Interviewer: Which surface does this nanobody cover on its target, the bacterial ribosomal silencing factor RsfS?

Target: MIGQHFDHFGSDAMVQTSPGSTVNDKMTDRTLSPKPVIRSSRDLARFCARSAAEKKCTDIIAIEISAIDGAPADWFVIATCASEQQIRAVAEYIEQQTASASVPAPRTEGWEALQWVILDYFDVVVHLMRVEARSFYKLESLWGDGLFFMLSADGRLIRQRHSH

Starting binder, numbered sequentially: QVQLVESGGGLVQAGGSLRLSCAASGSISSFKWLGWYRQAPGKQRELVAAIIVRGAIGYADSVKGRFTLSRDNAKNTVYLQMNSLKPEDTAVYYCNVLNSESYWGQGTQVTVSS

Predicted complex (target, then binder):
């Protein structure tokens, strides 16, 4: 898996971050950003959460569930979308961004109704939900033993305690 | 269109057990959500347990360790095994499944006497 983050210069060295030999961002006729490198399921969860935020999803959370017995993945990422059009746009955007980062394509579900779309990257499962679906199914309440994270304004996962 | 029929409810003493079944008129193997809800008189319907992506099973905190959700795809049936029942578990239990649309059964009554 090779790729790099677009949003943040201060915390990392980028793309195949070799000293002095990479020109990646410069050029350019243009402002380049390095592609993010996704090396772990946490990186992928953060990447998906940030991508959802870029497309104006709200109430974005990531839940680390890898320690829960029988968990299907390491992470769930859950985001609220305001419309069917937004769900479609966000799902397509996330898939495009992860493909650019050399992440294998996810299995997907929910395209017919566009109320709850799932992008299943095996280690990370992304849930894009309309407000009504999110409040009705309360998916996150079934994983109360997990570790809950919110996405900060600068795109980091910030641990929180989720009360149910 | 899928039709769901819940069964297995009844009257049971506290500490007892019941097994609920939800039989579907069609295949359940492709549903993204197979879940049980319950509704006590005067209260909102609440989520109890569900089978989600890749067969993972989640439980509400109030039932963890006491209830077990399972399915039999060959019989198109979802089961809820309820052990160590408490009076607070008294409710109508509803099965819900989701593929492109959401489907509900008509419910089965569970009454736990003290």

Designer: It covers a stretch of target strands including Trp116, Ile118 and Asp120, helical residues from Phe136 to Leu142, and loop residues Pro72 and Trp143. All structures and binding verdicts here are computed, not measured.

Interviewer: The starting design is our reference. Should I expect A56S+G58Y to boost binding?

Designer: No, expect a large predicted decline. In the binder's CDR2, Ala56 rests against target Pro72 and Trp143, while Gly58 grazes Leu142. The variant has no reliable pose, and this round cannot separate the two mutations.

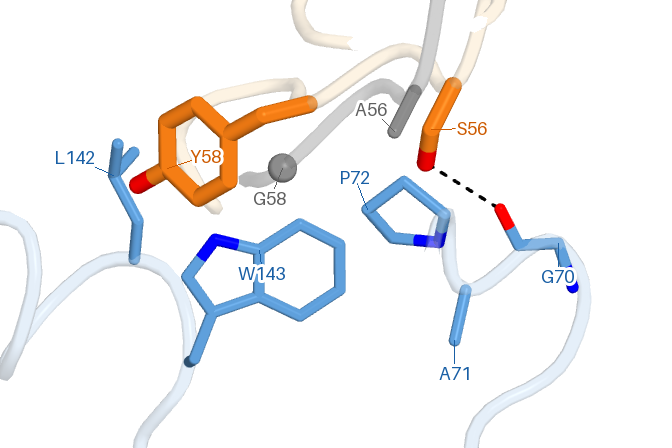
A56S+G58Y near target Pro72, Leu142 and Trp143, with old side chains gray, new ones orange and target residues blue. Only one of the repeated predictions is pictured each time, with dashes for its possible hydrogen bonds; the text follows the consensus of the predictions, so the two can differ.

Interviewer: Does F31Y+R54I raise, lower or preserve binding?

Designer: It raises predicted binding and becomes the reference. Binder position 31, in CDR1, makes no steady contact either way. In CDR2, Arg54 forms a salt bridge with target Asp120 and hydrogen bonds to the Pro72 and Phe122 backbones; Ile54 instead packs against Phe76, Asp120 and Val125. Nearby, binder Ile52 and Val53 shift onto target Trp116 and Glu109. Nonpolar packing may suit this patch, though the pair shares the credit.

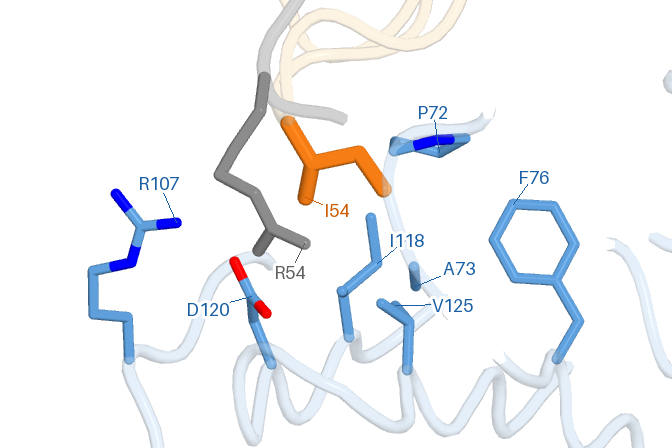
R54I beside target Phe76, Asp120 and Val125.

Interviewer: What verdict would you give E101Y?

Designer: Unfavourable; modelled binding goes down. Neither side chain at this CDR3 position touches the target consistently, so contacts don't explain the loss.

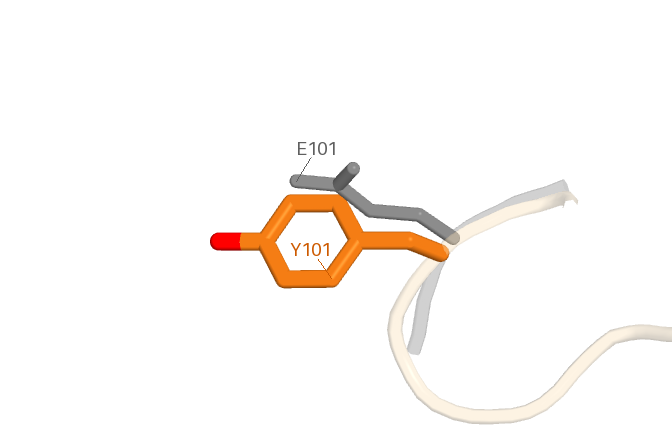
E101Y, with no target residue close enough to draw.

Interviewer: Does G58P+L98K make this a weaker binder?

Designer: Yes, far weaker in the prediction, with no dependable pose. Binder Leu98, in CDR3, lies against target Trp116 and Tyr137, and Gly58 skims Leu142 and Trp143. Lysine may bring charge into an aromatic patch, or proline may strain the backbone.

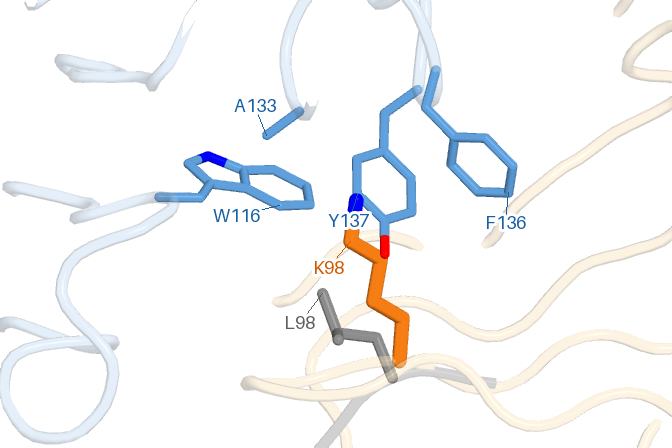
L98K overlaid on the earlier pose, near target Trp116 and Tyr137.

Interviewer: Should I expect a boost from I54Y+Y59R?

Designer: No, a steep decline is predicted. Binder Tyr54 meets target Arg107 and Asp120, giving up isoleucine's contacts with Phe76 and Val125. Binder position 59 only brushes target Ser141 and Leu142, before and after. Lost nonpolar packing is plausible, but neither mutation is isolated.

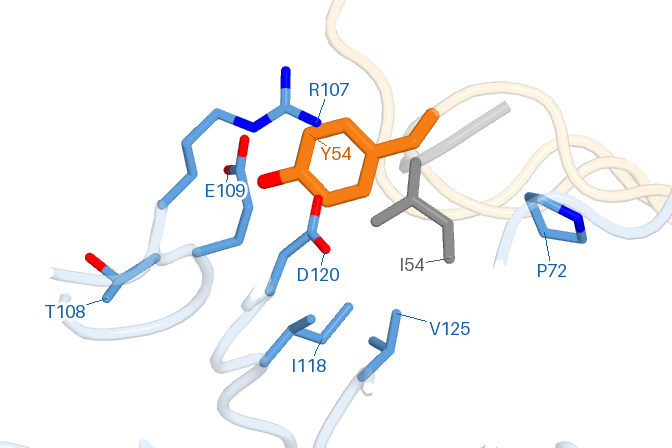
I54Y near target Arg107, Asp120 and Val125.

Interviewer: Which way does W33Y move binding?

Designer: It lowers it, in the model. The binder's CDR1 Trp33 spans target Trp116, Tyr137 and Leu142. Tyrosine keeps the first two but misses Leu142, and binder Lys32 loses target Ile118. The smaller ring probably cannot fill the site.

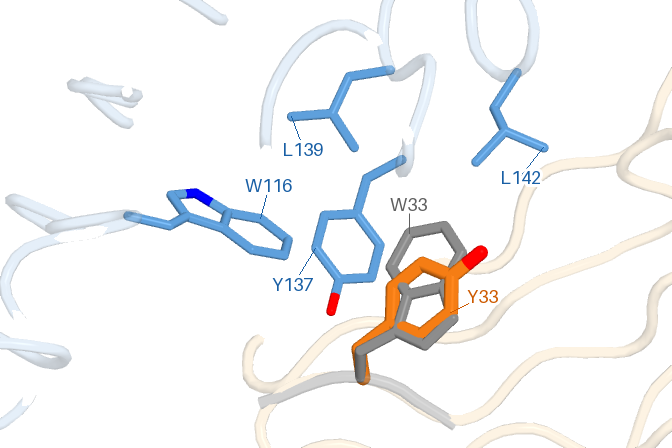
W33Y among target Trp116, Tyr137 and Leu142.

Interviewer: What is your verdict on S30D?

Designer: Neutral; predicted binding is about flat, so the reference stays. This CDR1 position has no lasting target contact with either residue, and the added charge seems to matter little.

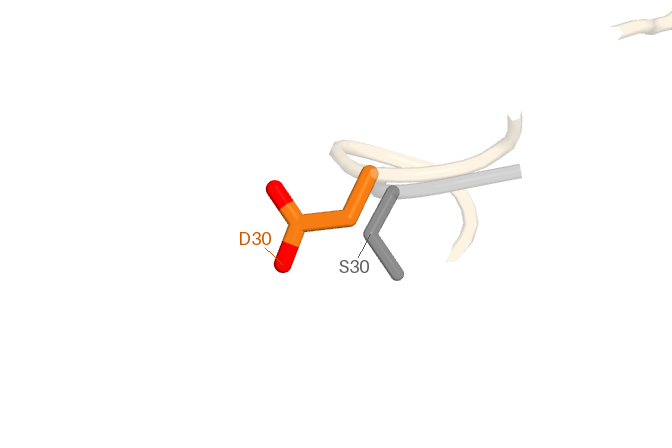
S30D, with no target residue within drawing range.

Interviewer: Does K32I weaken the binder?

Designer: No, it is predicted to be stronger, and becomes the reference. Binder Lys32 hydrogen-bonds to the target's Trp116 backbone and packs against Trp116 and Ile118. Isoleucine drops the bond, keeps the packing and adds Glu109 and Gly110. Broader coverage by an uncharged side chain apparently outweighs the lost bond.

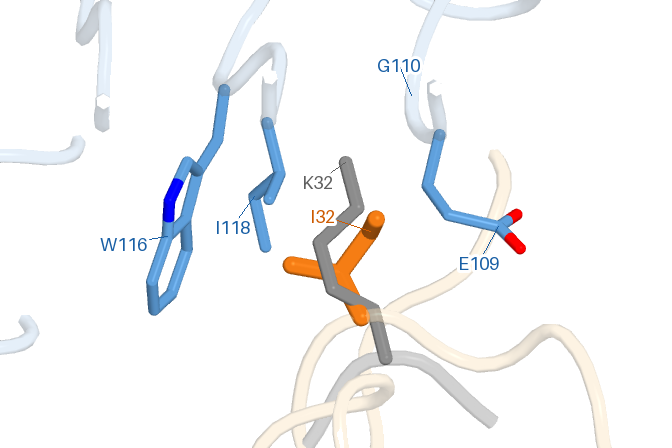
K32I against target Glu109, Gly110, Trp116 and Ile118.

Interviewer: Should I expect S100N to help binding?

Designer: No, expect little change in the prediction. The binder's CDR3 Ser100 grazes target Ala113, and asparagine also brushes Glu112. Such glancing contacts probably add little, and we keep serine.

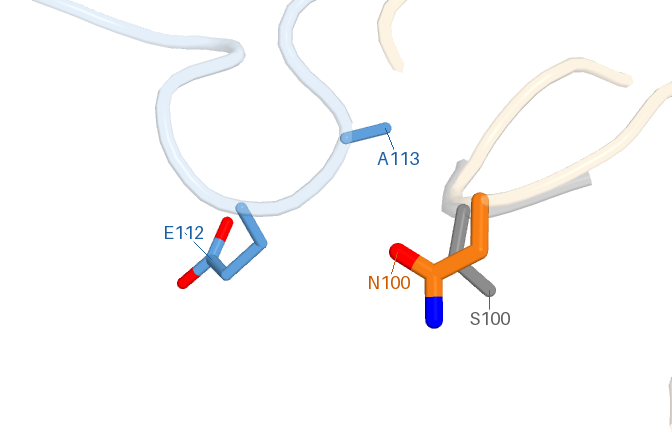
S100N near target Glu112 and Ala113.

Interviewer: Does G58Y alone raise, lower or preserve binding?

Designer: It raises computed binding, giving a new reference. Binder Gly58 only skims target Leu142 and Trp143, whereas tyrosine settles against Leu142, plausibly covering exposed nonpolar surface. Binder Ile52 also trades target His127 and Leu139 for Trp143, and binder Asp61 no longer sits near the like-charged target Asp145.

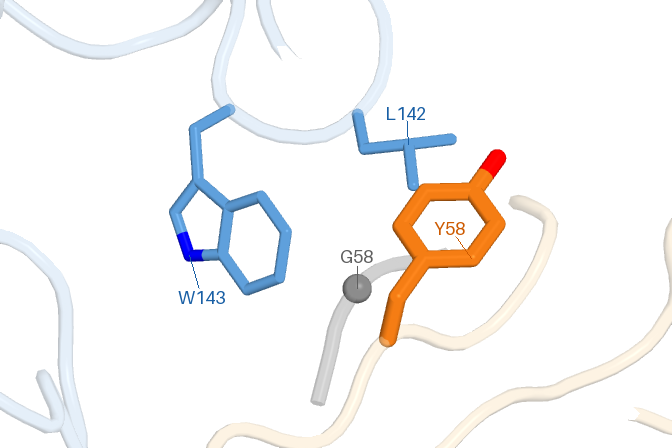
G58Y beside target Leu142 and Trp143.

Interviewer: How would you judge I54R?

Designer: Strongly unfavourable; predicted binding falls sharply. Binder Arg54 regains its salt bridge to target Asp120 and its backbone hydrogen bonds, but leaves Phe76 and Val125. Binder Ile52, Val53 and Ala56 lose target Trp116, Glu109 and Trp143, respectively. This isolates position 54, suggesting that the packing isoleucine allows across CDR2 is worth more than those polar bonds.

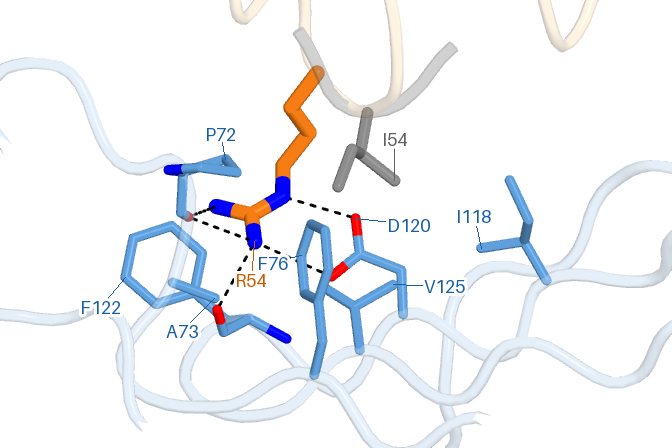
I54R near target Pro72, Phe76, Asp120 and Phe122.

Interviewer: Does E101Y weaken the present reference?

Designer: Yes, modelled binding is weaker again. Binder Glu101 now brushes target Gln115 and tyrosine holds no steady contact, but that hardly explains a loss also seen without that touch.

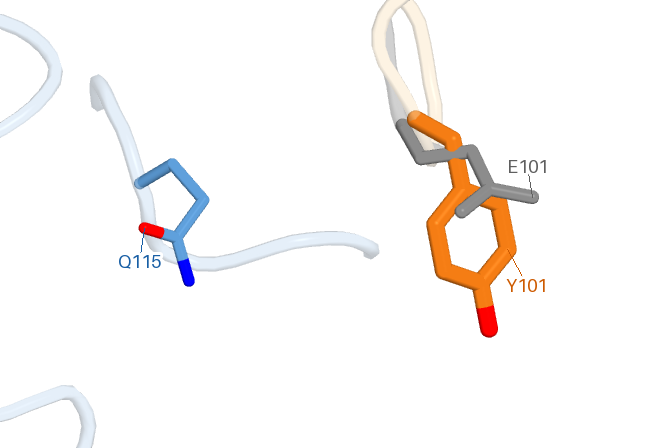
E101Y near target Gln115.

Interviewer: Is a boost likely from V53I?

Designer: No, expect about the same predicted binding, so valine stays. Both CDR2 side chains lean on target Glu109. Binder Ile54 picks up target Ile118, without evident benefit.

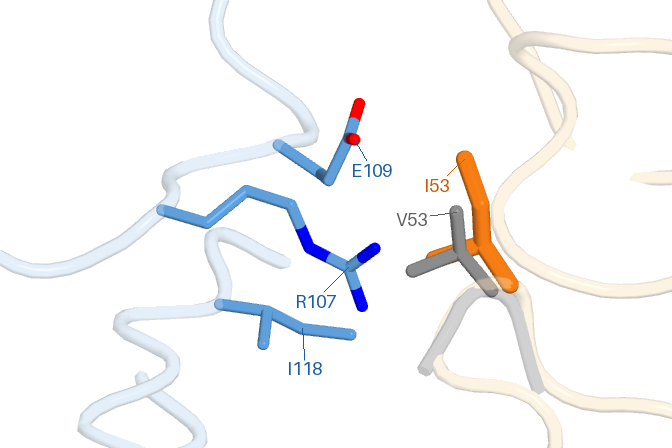
V53I near target Arg107, Glu109 and Ile118.

Interviewer: What does A56S alone do to binding?

Designer: It lowers predicted binding greatly. Binder Ser56 touches target Pro72 and Trp143 just as alanine does, so the contacts alone don't explain it. A hydroxyl may be costly to bury between those rings. With G58Y favourable alone, serine is the likelier cause of the first round's decline.

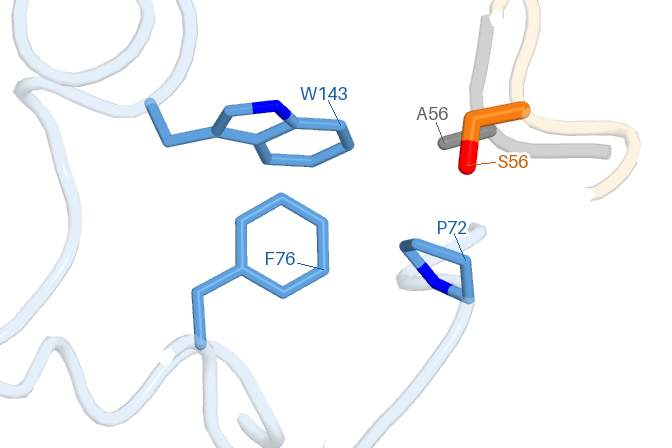
A56S near target Pro72, Phe76 and Trp143.

Interviewer: What verdict does W33K get?

Designer: Very unfavourable; predicted binding plunges and no reliable pose emerges. A flexible, charged lysine presumably cannot replace the binder's broad ring against target Trp116, Tyr137 and Leu142.

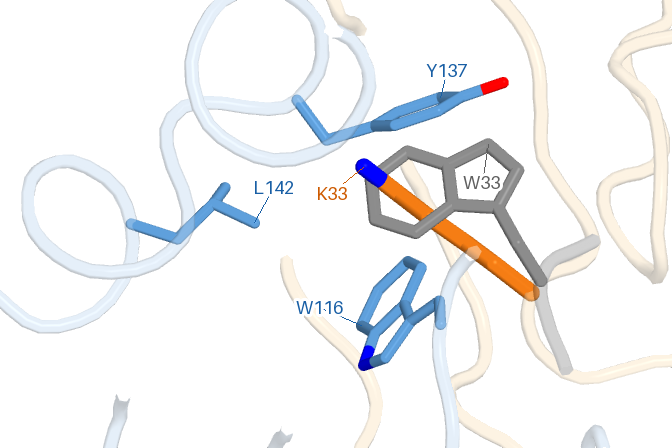
W33K with target Trp116, Tyr137 and Leu142.

Interviewer: Is the binder weaker with I32M?

Designer: No, computed binding is essentially unchanged, and isoleucine stays. Binder Met32 covers the same target residues, Glu109, Gly110, Trp116 and Ile118, so either nonpolar shape seems to serve.

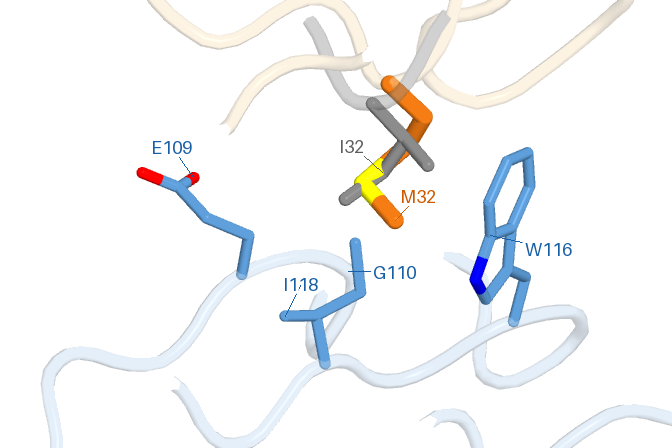
I32M against target Glu109, Gly110, Trp116 and Ile118.

Interviewer: Should I expect W33L to boost binding?

Designer: No, expect a large drop in the model, with no trustworthy pose. Leucine is hydrophobic, but probably too small to bridge target Trp116, Tyr137 and Leu142 as binder Trp33 does.

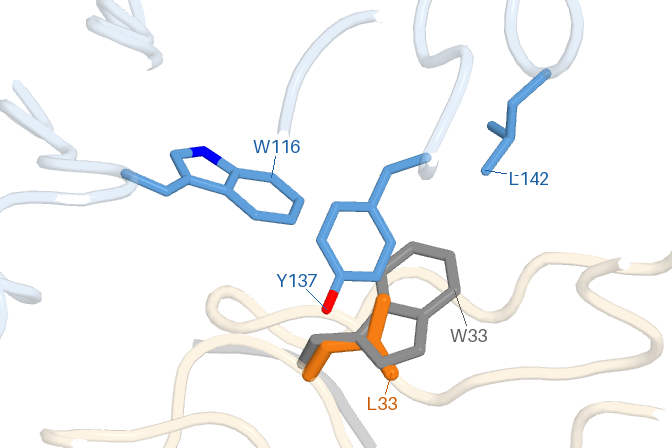
W33L near target Trp116, Tyr137 and Leu142.

Interviewer: Does W33I raise, lower or preserve binding?

Designer: It lowers predicted binding sharply, again leaving the pose unresolved. Only tyrosine preserves any of binder Trp33's contacts in a convincing pose, which suggests that this site needs a broad aromatic face.

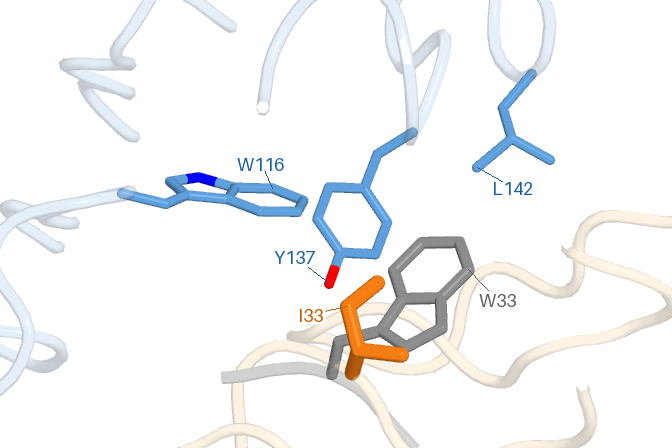
W33I beside target Trp116, Tyr137 and Leu142.

Interviewer: Which design is best overall?

Designer: The one carrying F31Y+K32I+R54I+G58Y. It is predicted to bind far better than the start, with a confidently modelled interface.

Final binder: QVQLVESGGGLVQAGGSLRLSCAASGSISSYIWLGWYRQAPGKQRELVAAIIVIGAIYYADSVKGRFTLSRDNAKNTVYLQMNSLKPEDTAVYYCNVLNSESYWGQGTQVTVSS

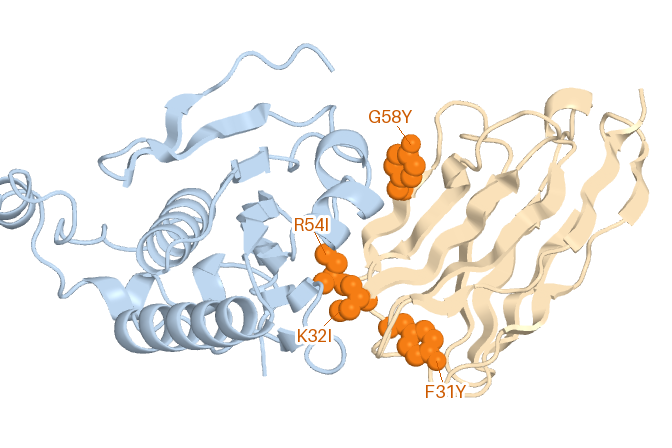
The final complex, target pale blue and binder pale orange, with side chains that differ from the start as orange spheres.

Interviewer: What does this target want from a binder?

Designer: The predictions favour close, largely nonpolar packing. That means binder Trp33 across target Trp116, Tyr137 and Leu142; isoleucine or methionine at binder 32 over target Trp116 and Ile118; and binder Ile54 against target Phe76 and Val125. They also favour a small alanine at binder 56, beside target Pro72 and Trp143, and tyrosine at binder 58 on target Leu142. Binder Ile52, Leu98, and framework Leu47 and Trp104 add packing, though none is tested alone.

Binder positions 30, 53 and 100 tolerate the modest changes tried. The predictions argue against shrinking binder Trp33, placing serine at 56 or tyrosine at 101, and giving up packing at 54 for a salt bridge.